# Reshaping an antibody against alkylmercury lyase

Our target was alkylmercury lyase from Pseudonocardia, possibly a single domain of it. The site was mostly loops, bordered by helix and strand.

Target sequence: MRVELLVVPNCPHENVASQRLRQALDDAGHATTPVEVRTMTAEAVAGTPEFAGSPTILLDGVDPFAEHATGPGAFSCRVYRCEAGLSGAPSTEQLRQVLRR

Starting antibody Fv: VH: EVQLVESGPALVKPTQTLTLTCSFSGFSLNTNLAMASWIRQPPGKALEWLALIIYYRGEDYITYSSSLKTRLTISKDTSKSQVVLTMTNMDPVDTATYYCARSGQGFPFFSYAPDLWGRGTLVTVSS VL: QPVLTQPPSASGTPGQRVTISCSGSSSSLDFYIISWYQQVPGTAPKLLIYGNNRRPSGVPDRFSGSKSATSASLAISGLQSEDEADYYCAAEDLGGGQPLVFGGGTKLTVL

Co-folded model of the target and the binder:
């Protein structure tokens, strides 16, 4: 399984998303699966339709949280609907759920 | 001009319910990711976050401080440009300056950090 | 949820560089986003740093923030007398529901 984390430069949610994703992967028995972090430029964002704002998570090239782009321009904020409210990254439990087959 | 102003009683007796109003101008709480929060500060003590209301895609999302959530209610009245906090069963330890605040809609990423604060209103709880 | 520990006081002389620390007690700060606030006595807090290291418009570049797995720091270079204030760190995005937890604050004195 290929796991990618797409972020804009200096995204404060990068480490939060990466740590939650690492924890969920370990819990799901994928302890050796690396998280491939990709830092997007404004130009790369424009050419990458699967990027739906920072952070975006792709599992085998597919976004399990299908979300809209937040607006026009080079960089956009992404928001996730979690059980406890809104967040700038998916919750660990949401990540565990999408990692279950 | 963008601003928030807190109003409410300066003095409340123990067991009474506190109602605070935040009147805002120069921005809307019906724009996507627009959010307002209440934060308090007992005299000489640290800041404590209380409640938040955020608009997202046609719905309001509300979060309360876990230790106080049974006593708190936040609501907004967009027709009056107001956010209201209600806190039940007031006690002398609830004596504090109460602030309303806005979190910045102009940040390049999602953040709860309050970028604009009201001047605060002191509420004293005394018998 | 984290307890954010700050030194209760700090001091420096004009022109010096001062750092104020903020450390978590129970888990890595990699799970949180840090912001910093200045409160001049008798006034409302003012946002200095959000998103770990970003300055909002109007905050001088002599204020900077940084974060590691174990602590966050606010640095003030070129210390000025008007920097005498209380400084608070806060952690946000606490597992998808708790927006903010504040540290206990640090009183900065400019000598």
């Amino acid at each position: 399984m290929r796991v990618e984390l797409l972020v804009v430069p200096n995204c404060p949610h990068e480490n939060v998303a990466s740590q939650r994703l690492r924890q969920a992967l370990d819990d799901a028995g994928h302890a050796t699966t690396p998280v491939e972090v990709r830092t997007m430029t404004a130009e790369a964002v424009a050419g990458t339709p699967e990027f739906a704002g920072s952070p975006t998570i792709l599992l085998d090239g597919v976004d399990p949280f299908a979300e809209h782009a937040t607006g026009p321009g080079a960089f956009s904020c992404r928001v996730y609907r979690c059980e406890a409210g809104l967040s700038g990254a998916p919750s660990t439990e949401q990540l565990r759920q999408v990692l279950r087959r | 001009e963008v601003q928030l102003v807190e109003s409410g009683p300066a003095l409340v007796k123990p067991t009474q319910t506190l109602t605070l109003t935040c009147s805002f101008s120069g921005f809307s709480l019906n724009t996507n990711l627009a959010m307002a929060s209440w934060i308090r500060q007992p005299p000489g003590k640290a800041l404590e976050w209380l409640a938040l209301i955020i608009y997202y895609r046609g719905e309001d999302y509300i979060t309360y401080s876990s230790s106080l959530k049974t006593r708190l209610t936040i609501s907004k009245d967009t027709s009056k440009s107001q956010v209201v906090l209600t806190m039940t069963n007031m006690d002398p330890v609830d004596t504090a300056t109460y602030y309303c605040a806005r979190s910045g809609q102009g940040f390049p990423f999602f953040s709860y950090a309050p970028d604009l604060w009201g001047r605060g209103t002191l509420v004293t709880v005394s018998s | 949820q984290p307890v954010l520990t700050q030194p209760p006081s700090a001091s420096g002389t004009p022109g010096q560089r001062v750092t104020i620390s903020c450390s978590g007690s129970s888990s890595s700060l990699d799970f949180y986003i840090i912001s910093w606030y200045q409160q001049v006595p008798g006034t409302a807090p003012k946002l200095l740093i959000y998103g770990n290291n970003r300055r909002p418009s109007g905050v001088p570049d002599r204020f900077s923030g940084s974060k590691s797995a174990t602590s966050a720091s606010l640095a003030i270079s070129g210390l000025q007398s008007e920097d005498e204030a209380d400084y608070y760190c806060a952690a946000e995005d606490l597992g998808g529901g708790q927006p903010l937890v504040f540290g206990g604050g640090t009183k900065l004195t400019v000598l």

Numbering runs sequentially along each chain rather than by an antibody scheme. Every structure and change in binding here came from computation, not experiment.

At the start, heavy Ile54, Tyr56, Tyr61 and Phe110 surrounded target Leu86, while heavy Phe109 and light Ile33 met target Pro12. Each mutant was compared with its parent, the best design up to then.

## 1. Light Gly96 and Gly97

Light Gly96 to Phe with Gly97 to Asn made the antibody stickier in the prediction. Position 96, in CDR-L3, went from no stable contact to resting against target Leu86, while position 97 lost a faint touch on target Ala84. The new hydrophobic contact plausibly helped, though the pair was never separated. We kept both.

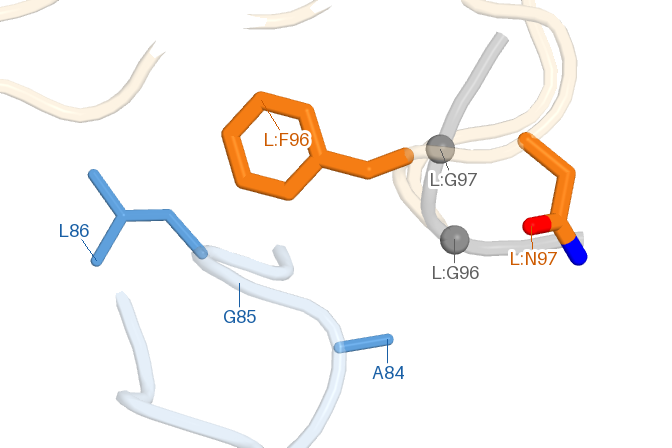
Light Gly96 to Phe and Gly97 to Asn near target Ala84, Gly85 and Leu86, with old side chains in gray overlaid on the new pose, new ones orange and the target blue. In every panel, a dashed line is a polar contact in that particular model; only those that persist from model to model count as bonds in the text.

## 2. Heavy Asn32 and Tyr56

Heavy Asn32 to Ser with Tyr56 to Val enhanced predicted affinity. In CDR-H2, the tyrosine had hydrogen-bonded to the target His68 backbone and contacted Thr70, Val79 and Leu86. Valine gave up the bond but covered Val79, Arg81 and Leu86, while Ser32 grazed target Thr70 and Gly71. Heavy Pro108 also gained a backbone hydrogen bond with target Ser54, so the smaller residues may have let the antibody settle differently. This became the parent.

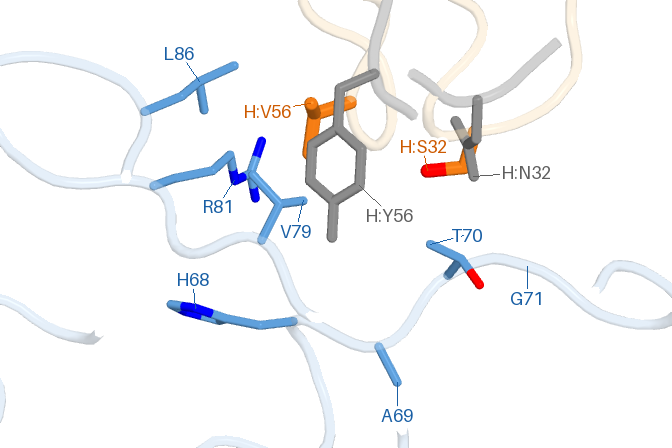
Heavy Tyr56 to Val and Asn32 to Ser, with target His68, Thr70, Val79, Arg81 and Leu86.

## 3. Heavy Thr31 and light Ser28

The computed effect of heavy Thr31 to Ala with light Ser28 to Asp was about neutral. Neither CDR1 position held the target before or after, which probably explained the tolerance, although a few contacts elsewhere lapsed. The parent stayed.

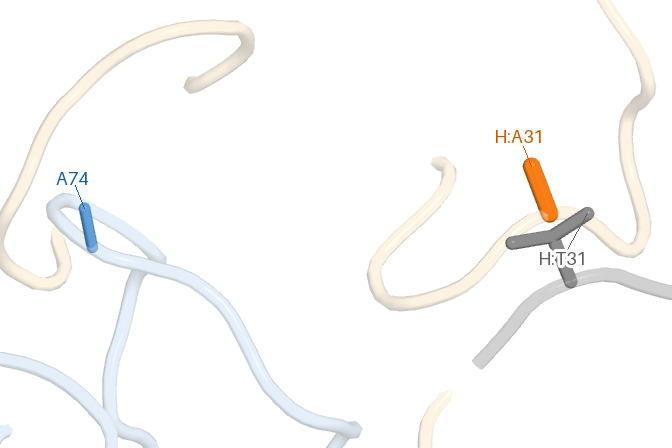
Heavy Thr31 to Ala, with target Ala74.

## 4. Heavy Tyr61 and Phe110

Heavy Tyr61 to Leu with Phe110 to Ile left the antibody far less sticky in the prediction. Tyr61 had lain against target Arg81 and Leu86. Phe110, in CDR-H3, had covered target Val79 and Leu86 through Gly88, its backbone bonding to His13. The mutant could not be placed reliably, so we can only infer that aliphatic side chains replaced one or both rings poorly.

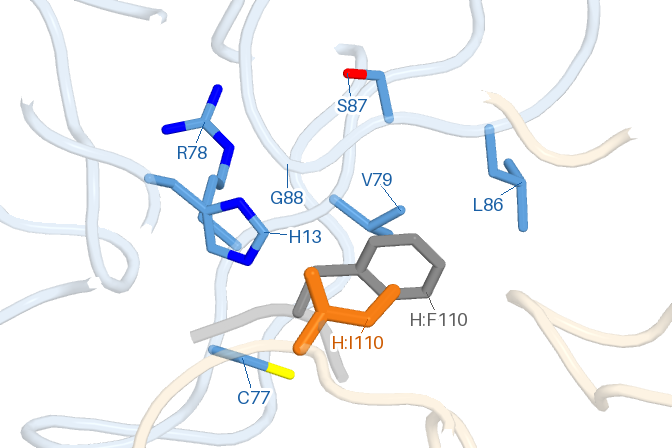
Heavy Phe110 to Ile, with target His13, Val79 and Leu86 through Gly88.

## 5. Heavy Phe109 and light Phe96

Heavy Phe109 to Trp with light Phe96 to Trp sharply reduced predicted affinity. Trp109 retained target Val8, Cys11, Pro12 and His13 but lost Ser54, as did neighboring heavy Pro108. In this parent, light Phe96 lay across target Cys82, Ala84, Gly85 and Ser87, whereas tryptophan reached only Ala84 and Leu86. One or both indoles may have been too bulky.

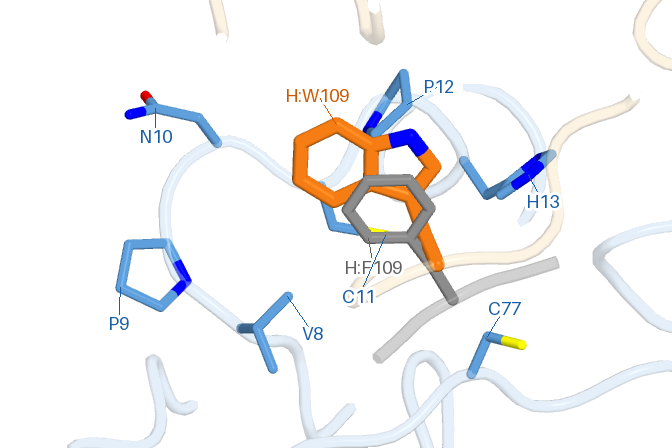
Heavy Phe109 to Trp, with target Val8 through His13 and Cys77.

## 6. Heavy Tyr61 and light Phe96

For heavy Tyr61 to Ser with light Phe96 to Met, the modelled effect was a reduction in binding. Serine only brushed target Arg81 and Leu86, and methionine found no lasting contact. Neither the short polar side chain nor the flexible one seemed to supply a ring's broad surface.

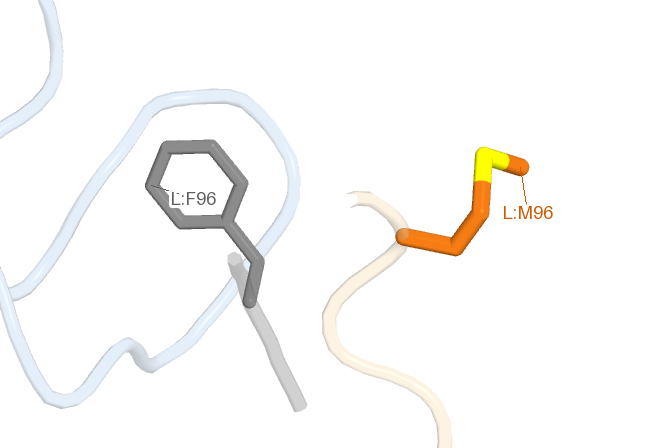
Light Phe96 to Met, with the old binder overlaid on the new pose and no target residue near enough to draw.

## 7. Heavy Ser32 and Phe110

Heavy Ser32 to His with Phe110 to Gln was predicted to make the antibody much less sticky. His32 grazed target Phe75 and Cys77 instead of Thr70 and Gly71. Gln110 kept the backbone bond to target His13 and added another hydrogen bond there, but lost Leu86 and Ser87. An extra polar bond apparently could not offset the lost packing, though His32 may have contributed.

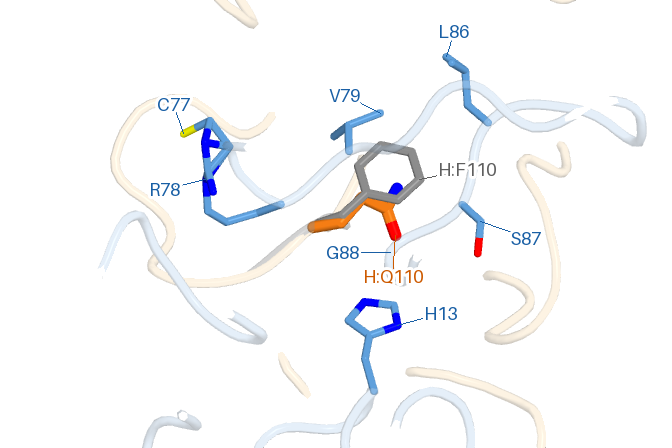
Heavy Phe110 to Gln, with target His13, Val79 and Leu86 through Gly88.

## 8. Heavy Tyr61 and Phe110

Heavy Tyr61 to Ser with Phe110 to His lowered predicted affinity. Ser61 contacted target Leu86 but not Arg81. His110 preserved the backbone bond to target His13 and, like glutamine, lost Leu86 and Ser87. A smaller, polar ring seemed a poor match for this patch, although the serine clouded the comparison.

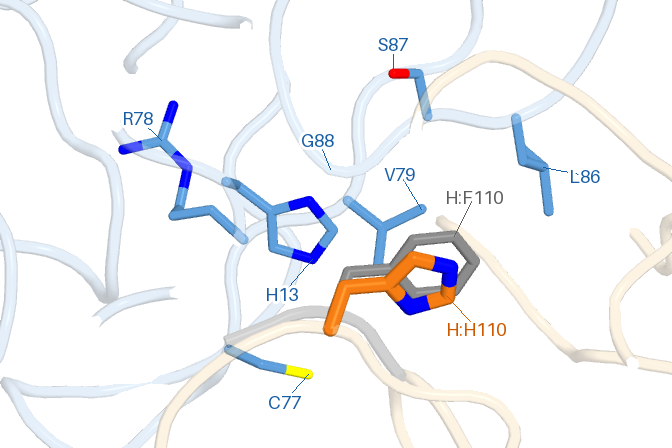
Heavy Phe110 to His, with target His13, Val79 and Leu86 through Gly88.

## 9. Heavy Pro108 and light Asn97

The computed effect of heavy Pro108 to Tyr with light Asn97 to Gln was a large reduction in binding. Pro108 had sat against target Val8 and bonded to the Ser54 backbone, while Asn97 had come to hydrogen-bond with the target Leu86 backbone. No trustworthy pose emerged. Larger side chains may have disturbed either CDR3 loop.

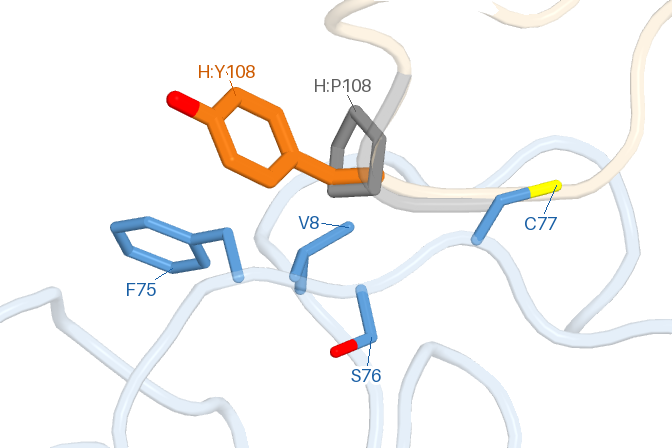
Heavy Pro108 to Tyr, with target Val8, Phe75, Ser76 and Cys77.

## 10. Heavy Val56 and light Phe96

Heavy Val56 to Ile with light Phe96 to Trp rendered the modelled antibody less sticky. Ile56 held target Val79 and Leu86 but lost Arg81. Trp96 merely skimmed target Leu86, and nearby light Gly95 and Asn97 each lost a hydrogen bond. Again, tryptophan appeared to fit less well than phenylalanine.

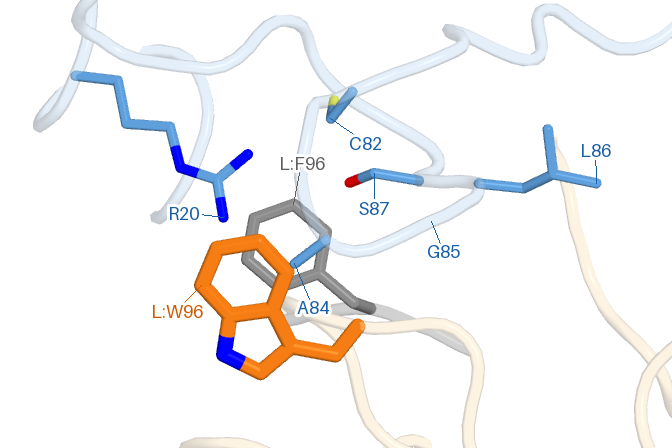
Light Phe96 to Trp, with target Arg20, Cys82 and Ala84 through Ser87.

## 11. Heavy Ile54 and Pro108

Heavy Ile54 to Val with Pro108 to Leu greatly reduced predicted affinity. Val54 still met target Leu86. Leu108 kept target Val8 and added Phe75, but the backbone bond to Ser54 vanished, and heavy Phe109 lost target His13. Proline's rigidity may have been holding CDR-H3 in shape.

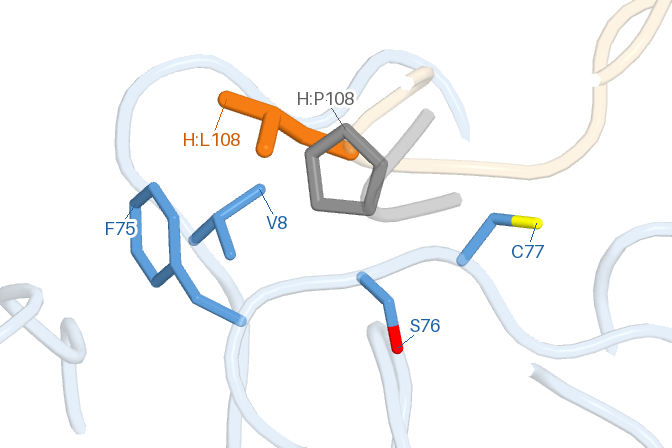
Heavy Pro108 to Leu, with target Val8, Phe75, Ser76 and Cys77.

## 12. Heavy Pro108 and light Arg54

Judged against the parent, heavy Pro108 to Phe with light Arg54 to Phe weakened computed binding. Like leucine, Phe108 reached target Phe75 and forfeited the Ser54 bond. In CDR-L2, position 54 traded a hydrogen bond to the target Pro9 backbone for contact with Asn10. The added hydrophobic surface apparently did not repay those losses.

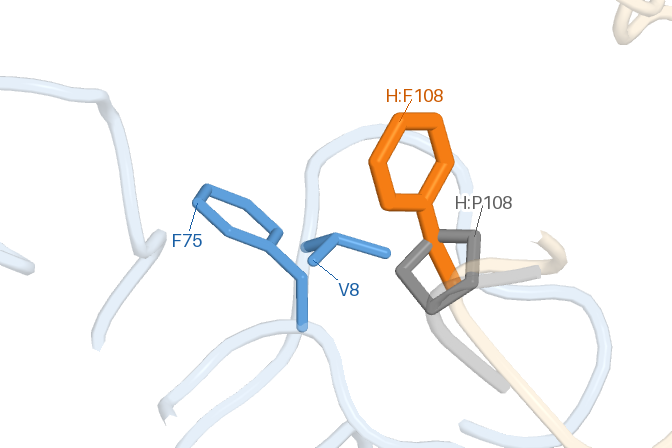
Heavy Pro108 to Phe, with target Val8 and Phe75.

## 13. Light Asn52 and Asn53

Light Asn52 to Leu with Asn53 to Tyr left the antibody about as sticky in the prediction. Position 52 lost a slight touch on target Pro12, while Tyr53 leaned more fully on target Asn10. Heavy Pro108 lost its bond to target Ser54 here too, so that bond alone probably did not explain the proline mutants. The parent stayed.

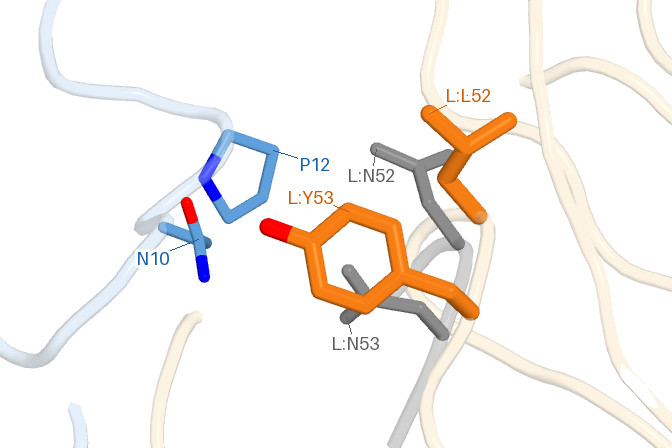
Light Asn53 to Tyr and Asn52 to Leu, with target Asn10 and Pro12.

## 14. Heavy Gly106 and light Pro99

Heavy Gly106 to Ser with light Pro99 to Thr enhanced predicted affinity. Neither CDR3 position made stable target contact before or after, suggesting an indirect effect on loop shape. Light Phe96 gained target Arg20 and Ser91, and light Gln98 bonded to the target Leu86 backbone, while light Gly95 and Asn97 lost backbone bonds. We carried both substitutions forward.

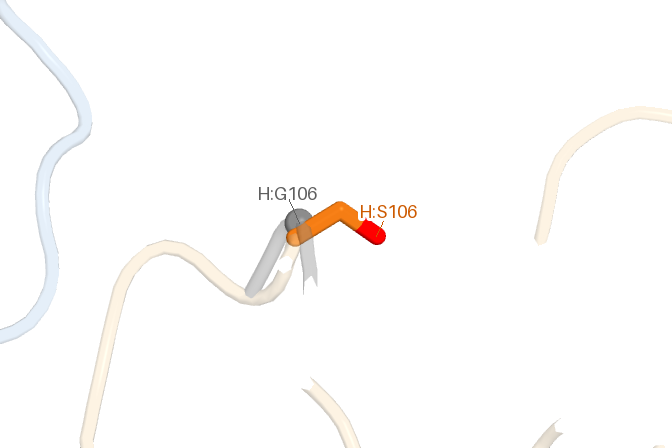
Heavy Gly106 to Ser, with no target residue near enough to draw.

## 15. Heavy Ile54 and light Leu94

The modelled effect of heavy Ile54 to Leu with light Leu94 to Glu was a steep reduction in binding. Leu54 kept target Leu86, though heavy Val56 lost target Arg81. Light Leu94 had rested on target His13 and Val16, and glutamate retained only Val16. A charge beside that hydrophobic side chain may have been costly, but both Ile54 mutants fared poorly, leaving the cause open.

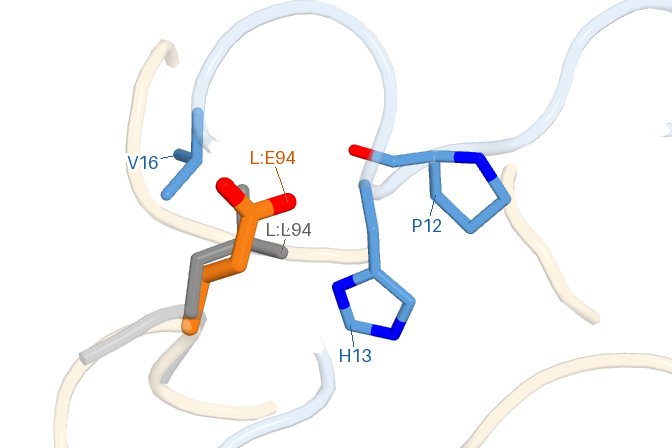
Light Leu94 to Glu, with target Pro12, His13 and Val16.

## What this target wants

The best design was mutant 14, predicted to bind far better than the start, with a confidently modelled interface. It carried heavy Ser32, Val56 and Ser106, and light Phe96, Asn97 and Thr99.

Final sequence: VH: EVQLVESGPALVKPTQTLTLTCSFSGFSLNTSLAMASWIRQPPGKALEWLALIIYVRGEDYITYSSSLKTRLTISKDTSKSQVVLTMTNMDPVDTATYYCARSGQSFPFFSYAPDLWGRGTLVTVSS VL: QPVLTQPPSASGTPGQRVTISCSGSSSSLDFYIISWYQQVPGTAPKLLIYGNNRRPSGVPDRFSGSKSATSASLAISGLQSEDEADYYCAAEDLGFNQTLVFGGGTKLTVL

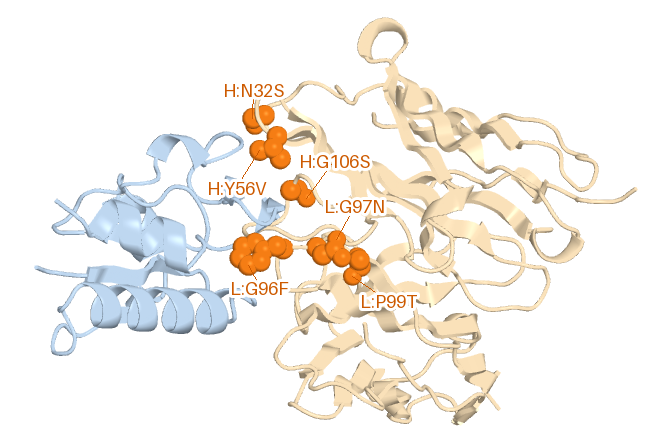
The final complex, with the target pale blue, the binder pale orange and side chains changed from the start as orange spheres.

Since substitutions always came in pairs, each preference remains an inference. The predictions favored hydrophobic cover around target Val79 and Leu86, supplied by phenylalanine at heavy 110, tyrosine at heavy 61, isoleucine at heavy 54 and a compact valine at heavy 56. Around target Val8 through Val16, they favored rigid heavy Pro108, aromatic heavy Phe109 and nonpolar light Leu94. Light 96 was best served by phenylalanine, spanning target Arg20, Cys82 and Ala84.

Polar contacts completed the model: heavy Glu59 formed a salt bridge with target Arg81, while heavy Arg57 and light Arg54 and Gln98 bonded to the target backbone.

The predictions argued against tryptophan at light 96 or heavy 109, bulky replacements for heavy Pro108, polar or aliphatic stand-ins for heavy Tyr61 and Phe110, and possibly a charge at light 94.